Minibinder design against bacterial serine acetyltransferase

Target sequence, serine acetyltransferase: MSQARVSATEPDWARERCHGFWDPSRRLLRSIRRFQSWRAKGIPLRWLKGYWVLQHRFWSAITGADIPLNARVGGGLVLPHPNGIVIHPGAVLGPNCMIFQQVTIGAGGSKPGVPTIGGHVDVGAGAKILGGITIGDHARIGANAVVLIDVPPGATAVGVPARVLAKSADQNSS

Starting binder sequence: SEQMFVDMARPIRMMANATNSRELLRLMLEVARPILAEARRRGLSPETIRFIEEVIRELEERLA

Predicted structure:
Amino acid sequence: MSQARVSATEPDWARERCHGFWDPSRRLLRSIRRFQSWRAKGIPLRWLKGYWVLQHRFWSAITGADIPLNARVGGGLVLPHPNGIVIHPGAVLGPNCMIFQQVTIGAGGSKPGVPTIGGHVDVGAGAKILGGITIGDHARIGANAVVLIDVPPGATAVGVPARVLAKSADQNSS
Amino acid sequence: SEQMFVDMARPIRMMANATNSRELLRLMLEVARPILAEARRRGLSPETIRFIEEVIRELEERLA
């Protein structure tokens, strides 16, 4: 039995734990998490909304990432290099994804709508995931891939336009 | 709790020290003033009130 796999369903919140004040990607994500938590609890402290909006604006400027306050992103998100990331507010990401720099997740693909991305999906630098497509749990998206089609769970998509390679039942052994 | 107010004001000071953007500094001030008003309304300790006042004063000086 190898190590336990990274879950596609249970967020590993430790992955988002800030390490000191100057942890820009995690501070950005924290601003989103805290804003959404405040919204879910109703309206008790109006000034608290402004505080998390300020945090989000500041860390967005520092990181160069465009991830909206209303983003539907599961916990445990890792952004090793957040600059140039763009996530459309309608997109959905499952838990424990890893998104590298210059990734676009948005509209404008072959299918109307925006992507739905499962859990534990790793998206290589510069990839574009576009349109109303589904990226399955545990999928891997190659660097600079232009993904316009569904990607099955566990599969790897590479190229421009991206093609789906064989799905692996055990490619994540470590 | 009173610690919550300190934990909100300290990051504002740290962010202010990390930027020269007048727009961000103005937003920091707009956020810090209601925090002070609420701290006063709740009757928090003089030490906490002074801490928040210092952060605001620093922002005002940067924007003068």
């Amino acid at each position: 039995m190898s190590q336990a796999r990274v879950s596609a369903t249970e967020p590993d919140w430790a992955r988002e734990r800030c390490h000191g004040f100057w942890d820009p990607s995690r501070r950005l994500l924290r601003s989103i998490r805290r804003f959404q938590s405040w919204r879910a609890k109703g309206i008790p402290l109006r000034w608290l909304k402004g505080y998390w909006v300020l945090q989000h604006r500041f860390w967005s400027a520092i990181t160069g990432a465009d991830i909206p306050l209303n983003a539907r992103v599961g916990g445990g998100l890792v952004l090793p290099h957040p600059n140039g990331i763009v996530i459309h507010p309608g997109a959905v990401l499952g838990p424990n994804c890893m998104i590298f720099q210059q990734v676009t997740i948005g509209a404008g693909g072959s299918k109307p709508g925006v992507p739905t991305i499962g859990g534990h999906v790793d998206v290589g630098a510069g990839a574009k995931i576009l349109g109303g497509i589904t990226i399955g749990d545990h999928a891997r998206i190659g660097a600079n891939a232009v993904v316009l089609i569904d990607v099955p769970p566990g599969a790897t998509a590479v190229g421009v336009p991206a093609r789906v390679l064989a799905k692996s039942a055990d490619q994540n052994s470590s | 709790s009173e610690q919550m107010f300190v934990d909100m004001a300290r990051p504002i000071r740290m962010m202010a020290n990390a930027t020269n953007s007048r727009e961000l500094l103005r937003l920091m001030l707009e956020v810090a003033r209601p925090i002070l008003a609420e701290a006063r309304r709740r009757g928090l300790s003089p030490e906490t009130i002074r801490f928040i006042e210092e952060v605001i004063r620093e922002l005002e000086e940067r924007l003068a």

All structures and the effects of all substitutions were predicted by computation rather than measured.

1. Changing binder methionine 14 to asparagine made predicted affinity much lower than in the starting design. Both side chains, on the binder's first helix, lay against target Phe21, so no lost contact explained the drop. A short polar amide was plausibly a poorer partner for the aromatic ring than a long, nonpolar methionine.

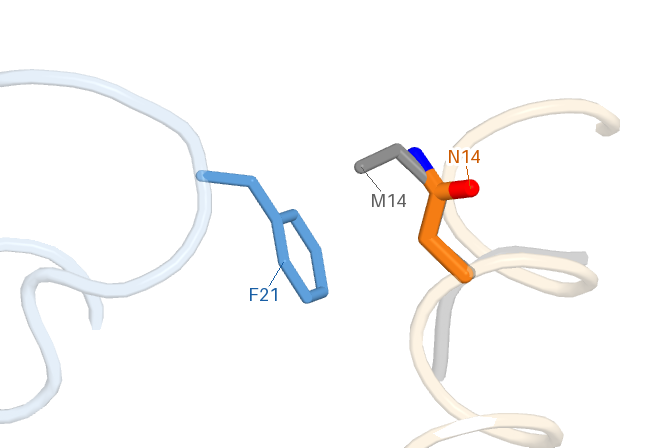
Binder methionine 14 to asparagine beside target Phe21, with the old side chain in gray, the new one in orange and the target residue in blue. Each close-up shows one of several predicted models, with close polar atoms joined by dashes; the description keeps to bonds found in a majority of the models.

2. The calculation strongly disfavored methionine 15 to glycine, also in the first helix. Binder Met15 had reached target Phe21, Leu54, Gln55 and Phe58, and the mutant could not be placed reliably on the target. Glycine probably left this largely hydrophobic patch unfilled, and its flexibility may also have weakened the helix.

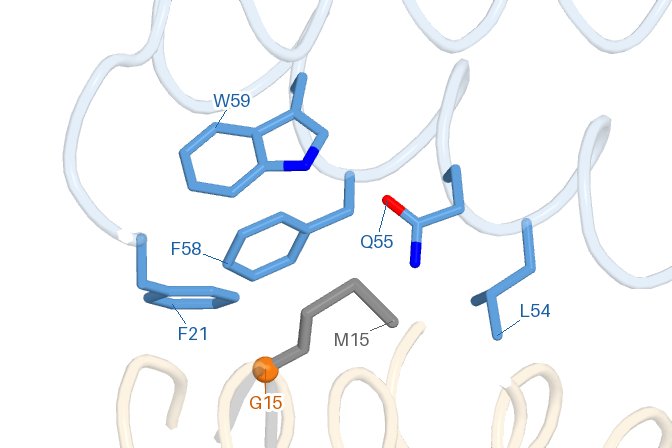
Binder methionine 15 to glycine, overlaid on the earlier pose, with target Phe21, Leu54, Gln55, Phe58 and Trp59.

3. With glutamate 38 to leucine, in the binder's second helix, computed binding went down. Leucine rested against target Trp47 as glutamate had, but binder Phe5 lost its contact with the same tryptophan. The branched side chain may have disturbed the way neighboring residues shared that ring.

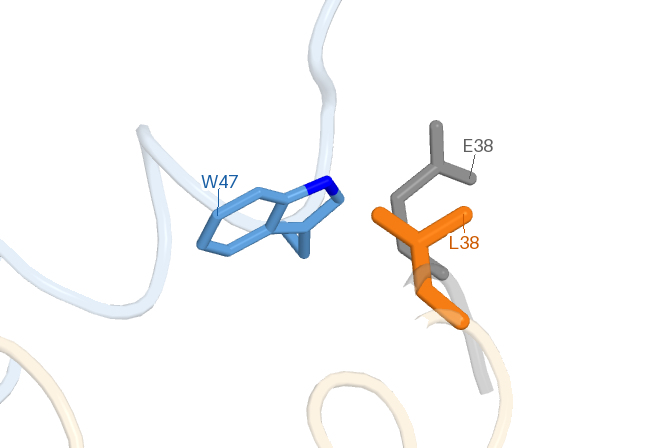
Binder glutamate 38 to leucine next to target Trp47.

4. Threonine 19 to methionine, methionine 28 to leucine and valine 31 to tryptophan were together predicted to destabilize the complex greatly. Thr19, in the binder's connecting loop, had touched target Phe58. On the second helix, Met28 had met target Leu54 and Phe58, and Val31 had sat against target Gly50, Tyr51 and Leu54. The mutant had no dependable binding position. Tryptophan may have been too bulky for the valine's place, but no single substitution could be blamed.

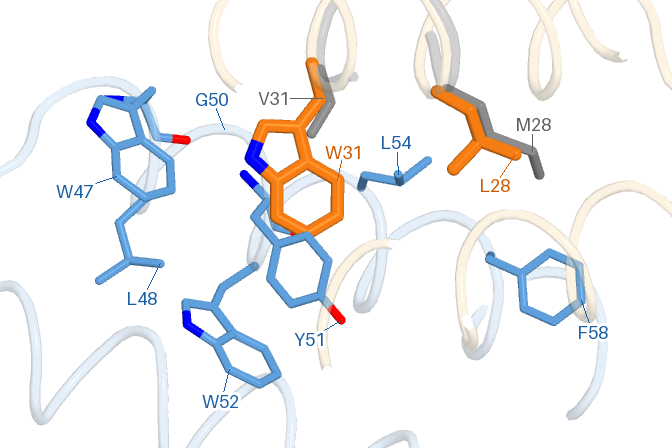
Binder valine 31 to tryptophan and methionine 28 to leucine, overlaid on the earlier pose, with target residues including Gly50, Tyr51, Leu54 and Phe58.

5. Predicted affinity was much lower for leucine 24 to glutamine. Binder Leu24, in the second helix, had packed against target Arg57 and Phe58, whereas glutamine only grazed target Phe58 and Ala61. Binder Thr19 also lost target Phe58, and binder Leu27 lost target Arg57. A polar side chain here apparently loosened the packing around it.

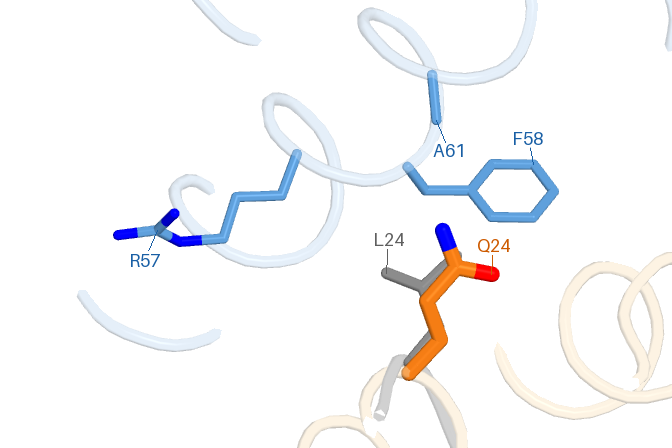
Binder leucine 24 to glutamine with target Arg57, Phe58 and Ala61.

6. Methionine 28 to phenylalanine was computed to be highly unfavorable. Binder Met28 had lain across target Leu54 and Phe58, while the mutant's position on the target was uncertain. Both residues are hydrophobic, which suggested a problem of shape: a rigid ring may not fit where a flexible chain can.

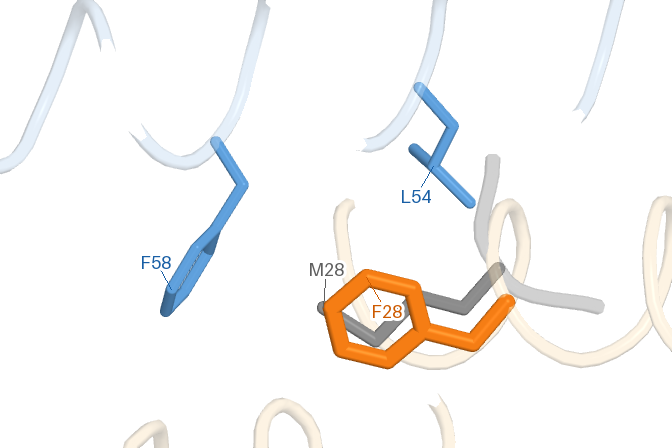
Binder methionine 28 to phenylalanine with target Leu54 and Phe58.

7. Computed binding went down sharply with leucine 24 to lysine. Binder Leu24 had rested on target Arg57 and Phe58, but no trustworthy arrangement emerged for the mutant. Lysine would bring a positive charge close to that arginine. Since neutral glutamine also fared badly, the loss of a hydrophobic side chain was the likelier common cause.

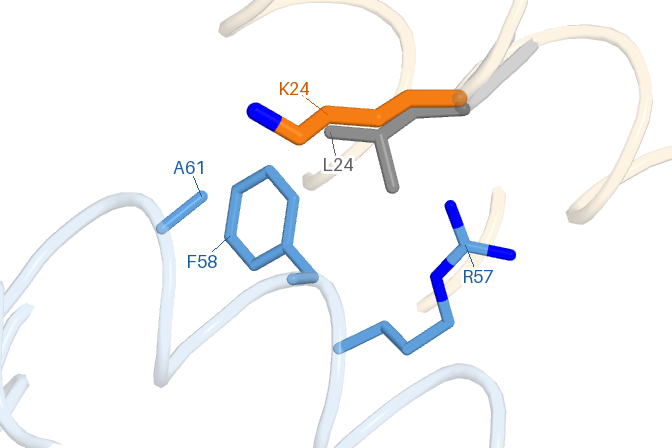
Binder leucine 24 to lysine, overlaid on the earlier pose, with target Arg57, Phe58 and Ala61.

8. Alanine 64 to glutamine left predicted affinity about the same. Neither side chain, at the binder's C-terminus, made a consistent contact with the target, which probably explained the indifference. The starting design remained the running best.

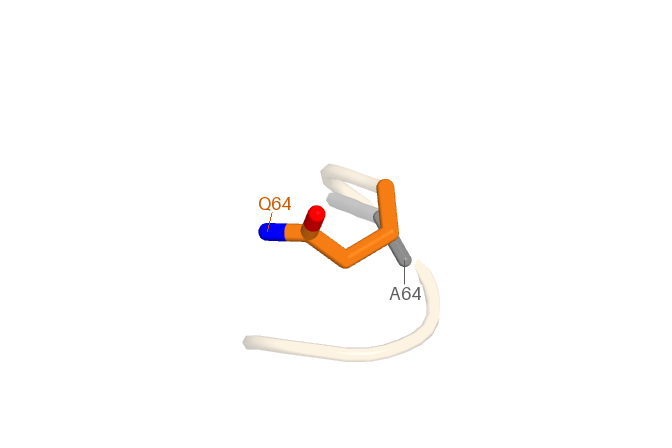
Binder alanine 64 to glutamine, with no target residue near enough to draw.

9. Proline 11 to valine gave higher predicted affinity. Binder Pro11, in the first helix, had only brushed target Phe21, Tyr51 and Gln55, while valine settled against Tyr51. The gain may have come from that packing or from a more regular helix, since proline lacks the backbone NH used in helical hydrogen bonds. This mutant became the running best.

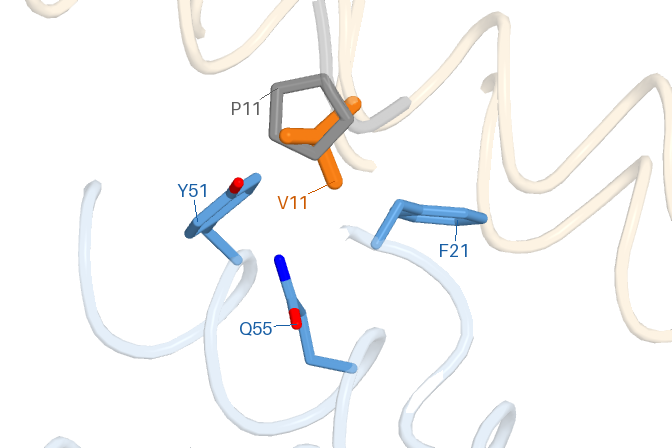
Binder proline 11 to valine with target Phe21, Tyr51 and Gln55.

10. Made on the Val11 design, isoleucine 35 to valine was disfavored by the calculation. In the running best, Ile35 on the binder's second helix made only light contact with target Trp47 and Tyr51. Valine packed against Trp47, but binder Met15 lost target Phe21. The local contacts did not explain the result, though the distant loss suggested a shift in how the binder sat.

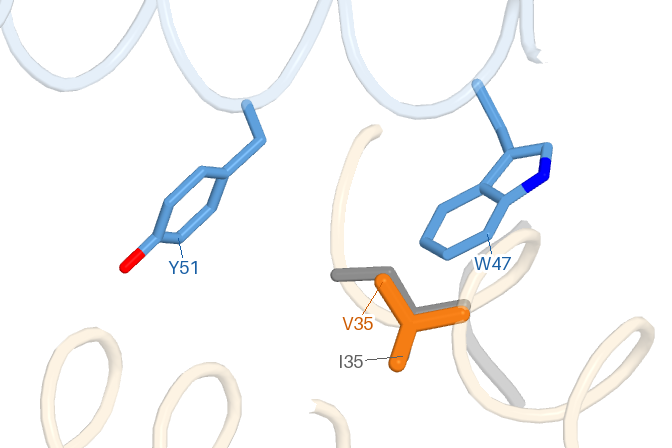
Binder isoleucine 35 to valine with target Trp47 and Tyr51.

11. Methionine 14 to asparagine, now alongside binder Val11, was predicted to destabilize the complex. Asparagine again kept the contact with target Phe21, while binder Leu24 came away from target Arg57. The penalty was smaller than in the starting design, suggesting that the cost depended on the surrounding sequence.

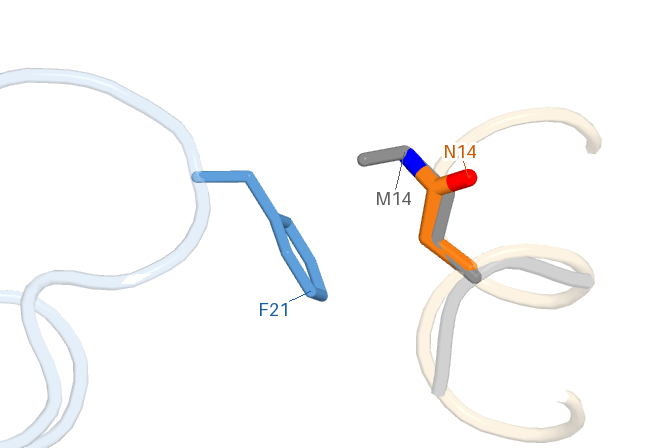
Binder methionine 14 to asparagine beside target Phe21.

12. For methionine 8 to tryptophan, in the first helix, predicted affinity was far lower. Binder Met8 had contacted target Trp47 and Tyr51, and tryptophan reached target Leu48 as well. However, binder Met15 lost target Phe21 and binder Met28 lost target Phe58. The large ring may have gained its local contact by levering other parts of the interface apart.

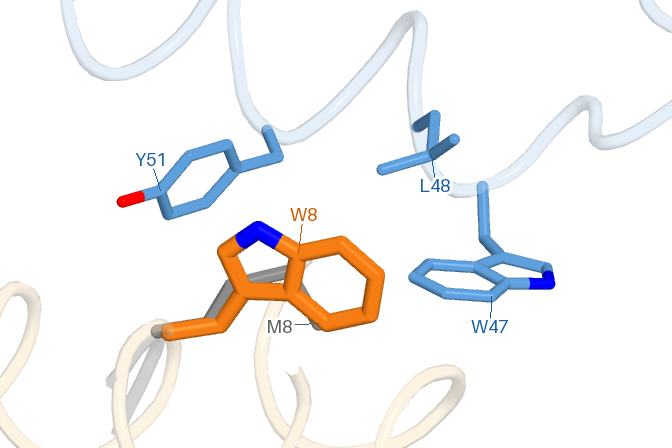
Binder methionine 8 to tryptophan with target Trp47, Leu48 and Tyr51.

13. A mutant combining methionine 14 to asparagine, methionine 28 to phenylalanine and arginine 42 to serine was computed to be very unfavorable. Binder Asn14 still met target Phe21, and binder Phe28 met target Leu54 and Phe58. Ser42, on the binder's second helix, gave up arginine's glancing contacts with target Leu45 and Trp47. Binder Met15 also lost target Leu54, and binder Leu24 lost target Phe58, as if the new ring had crowded them out. The first two substitutions had each been disfavored alone, while serine's effect was not isolated.

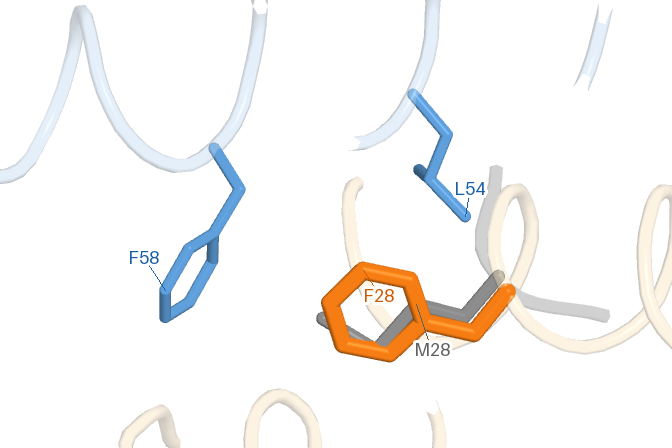
Binder methionine 28 to phenylalanine beside target Leu54 and Phe58.

14. Glutamate 38 to isoleucine lowered computed binding. Both binder side chains lay against target Trp47, so the contacts offered no explanation. Taken with the leucine mutant, the result suggested that a branched hydrophobic residue was no substitute for glutamate, which can lay its methylene groups on a ring while keeping its charged tip in water.

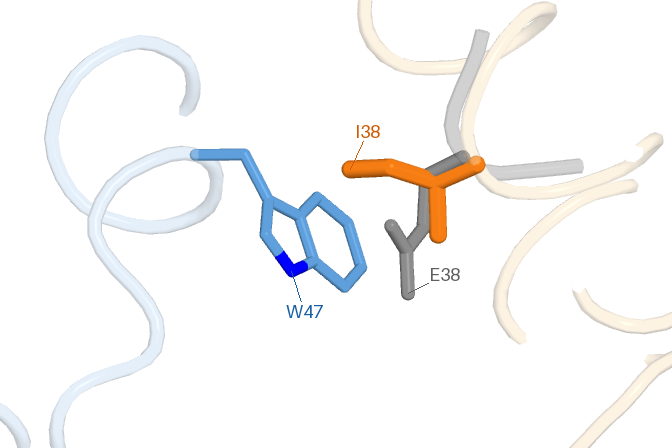
Binder glutamate 38 to isoleucine next to target Trp47.

15. The calculation heavily disfavored the combination of phenylalanine 5 to alanine, isoleucine 35 to leucine and glutamate 38 to proline. Binder Leu35 sat more closely on target Trp47 than isoleucine had, but Ala5 in the first helix and Pro38 in the second no longer held that ring. Uncovering the tryptophan and putting proline in a helix were both plausible causes, and this mutant could not separate them.

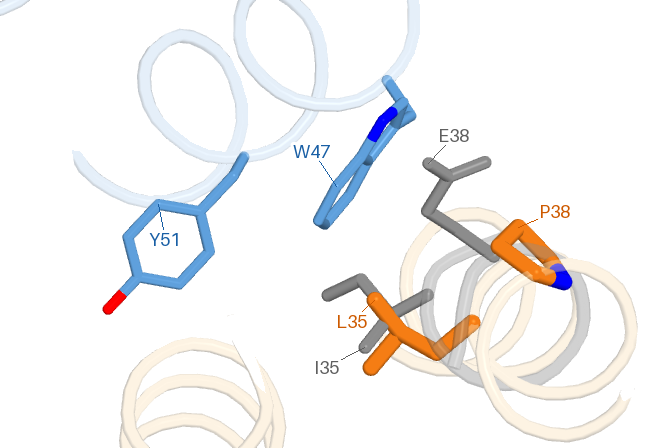
Binder isoleucine 35 to leucine and glutamate 38 to proline with target Trp47 and Tyr51.

16. Leucine 24 to phenylalanine was predicted to stabilize the complex. Binder Phe24 kept leucine's contacts with target Arg57 and Phe58 and extended to target Ala61. An aromatic ring can lie against both arginine and phenylalanine, and its broader nonpolar face probably suited a patch where glutamine and lysine had fared poorly. The running best now carried Val11 and Phe24.

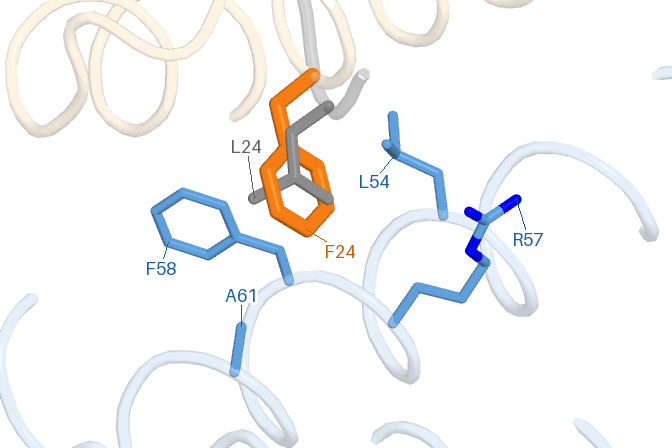
Binder leucine 24 to phenylalanine with target Leu54, Arg57, Phe58 and Ala61.

17. With valine 11 to aspartate, methionine 14 to asparagine and asparagine 20 to aspartate, computed binding went up. In the running best, binder Val11 only skimmed target Phe21, Tyr51 and Gln55, whereas Asp11 formed a salt bridge with target Arg27 and a hydrogen bond to target Tyr51. Binder Asn14 stayed against target Phe21, and binder loop position 20 had no consistent target contact before or after. The new polar bonds were the likeliest source of the gain, particularly as Asn14 alone had been disfavored, but no mutant isolated Asp11. All three substitutions were kept.

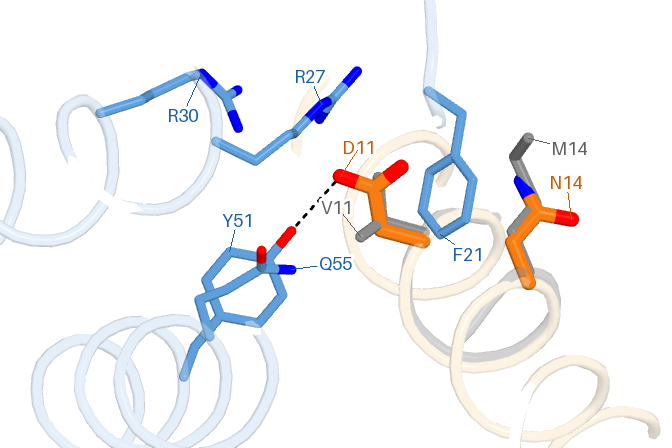
Binder valine 11 to aspartate and methionine 14 to asparagine with target Phe21, Arg27, Arg30, Tyr51 and Gln55.

Mutant 17 was the best design overall, with a confidently modelled interface and much higher predicted affinity than the starting binder. It differed from the start by Asp11, Asn14, Asp20 and Phe24.

Final binder sequence: SEQMFVDMARDIRNMANATDSREFLRLMLEVARPILAEARRRGLSPETIRFIEEVIRELEERLA

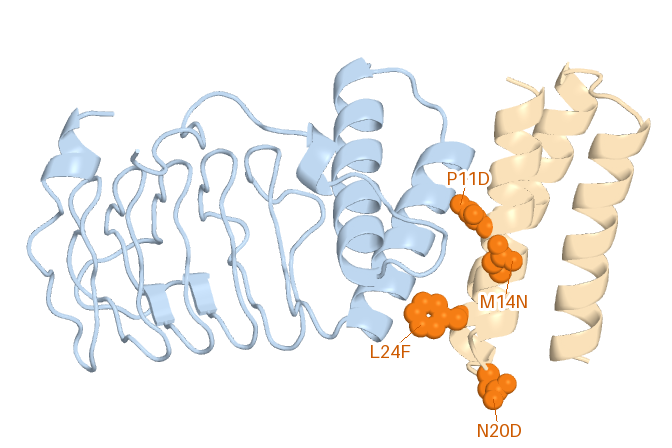
The final complex, with the target in pale blue, the binder in pale orange and the side chains that differ from the start as orange spheres.

The predictions favored a binder whose two helices covered the target's hydrophobic surface from Trp47 through Tyr51 and Leu54 to Phe58. Binder Phe5, Met8, Ile35 and Glu38 surrounded target Trp47, while binder Met8, Ile12 and Val31 met target Tyr51. Binder Met15 and Met28 spanned target Leu54 and Phe58, flanked by binder Thr19 and Leu27. Flexible methionine was preferred to the alternatives tried at binder positions 8, 15 and 28, isoleucine to valine at 35, and glutamate to branched hydrophobic residues at 38. Binder position 24 did best with an aromatic ring. At position 11, valine was preferred to proline, and the best design placed an acidic side chain there within reach of target Arg27 and Tyr51.

The predictions argued against removing the side chain at binder position 15, placing a polar or positive residue at 24, adding bulky rings at 8 or 28, or introducing asparagine at 14 on its own. Extra bulk was favored where it extended a contact and left the rest of the modelled interface in place.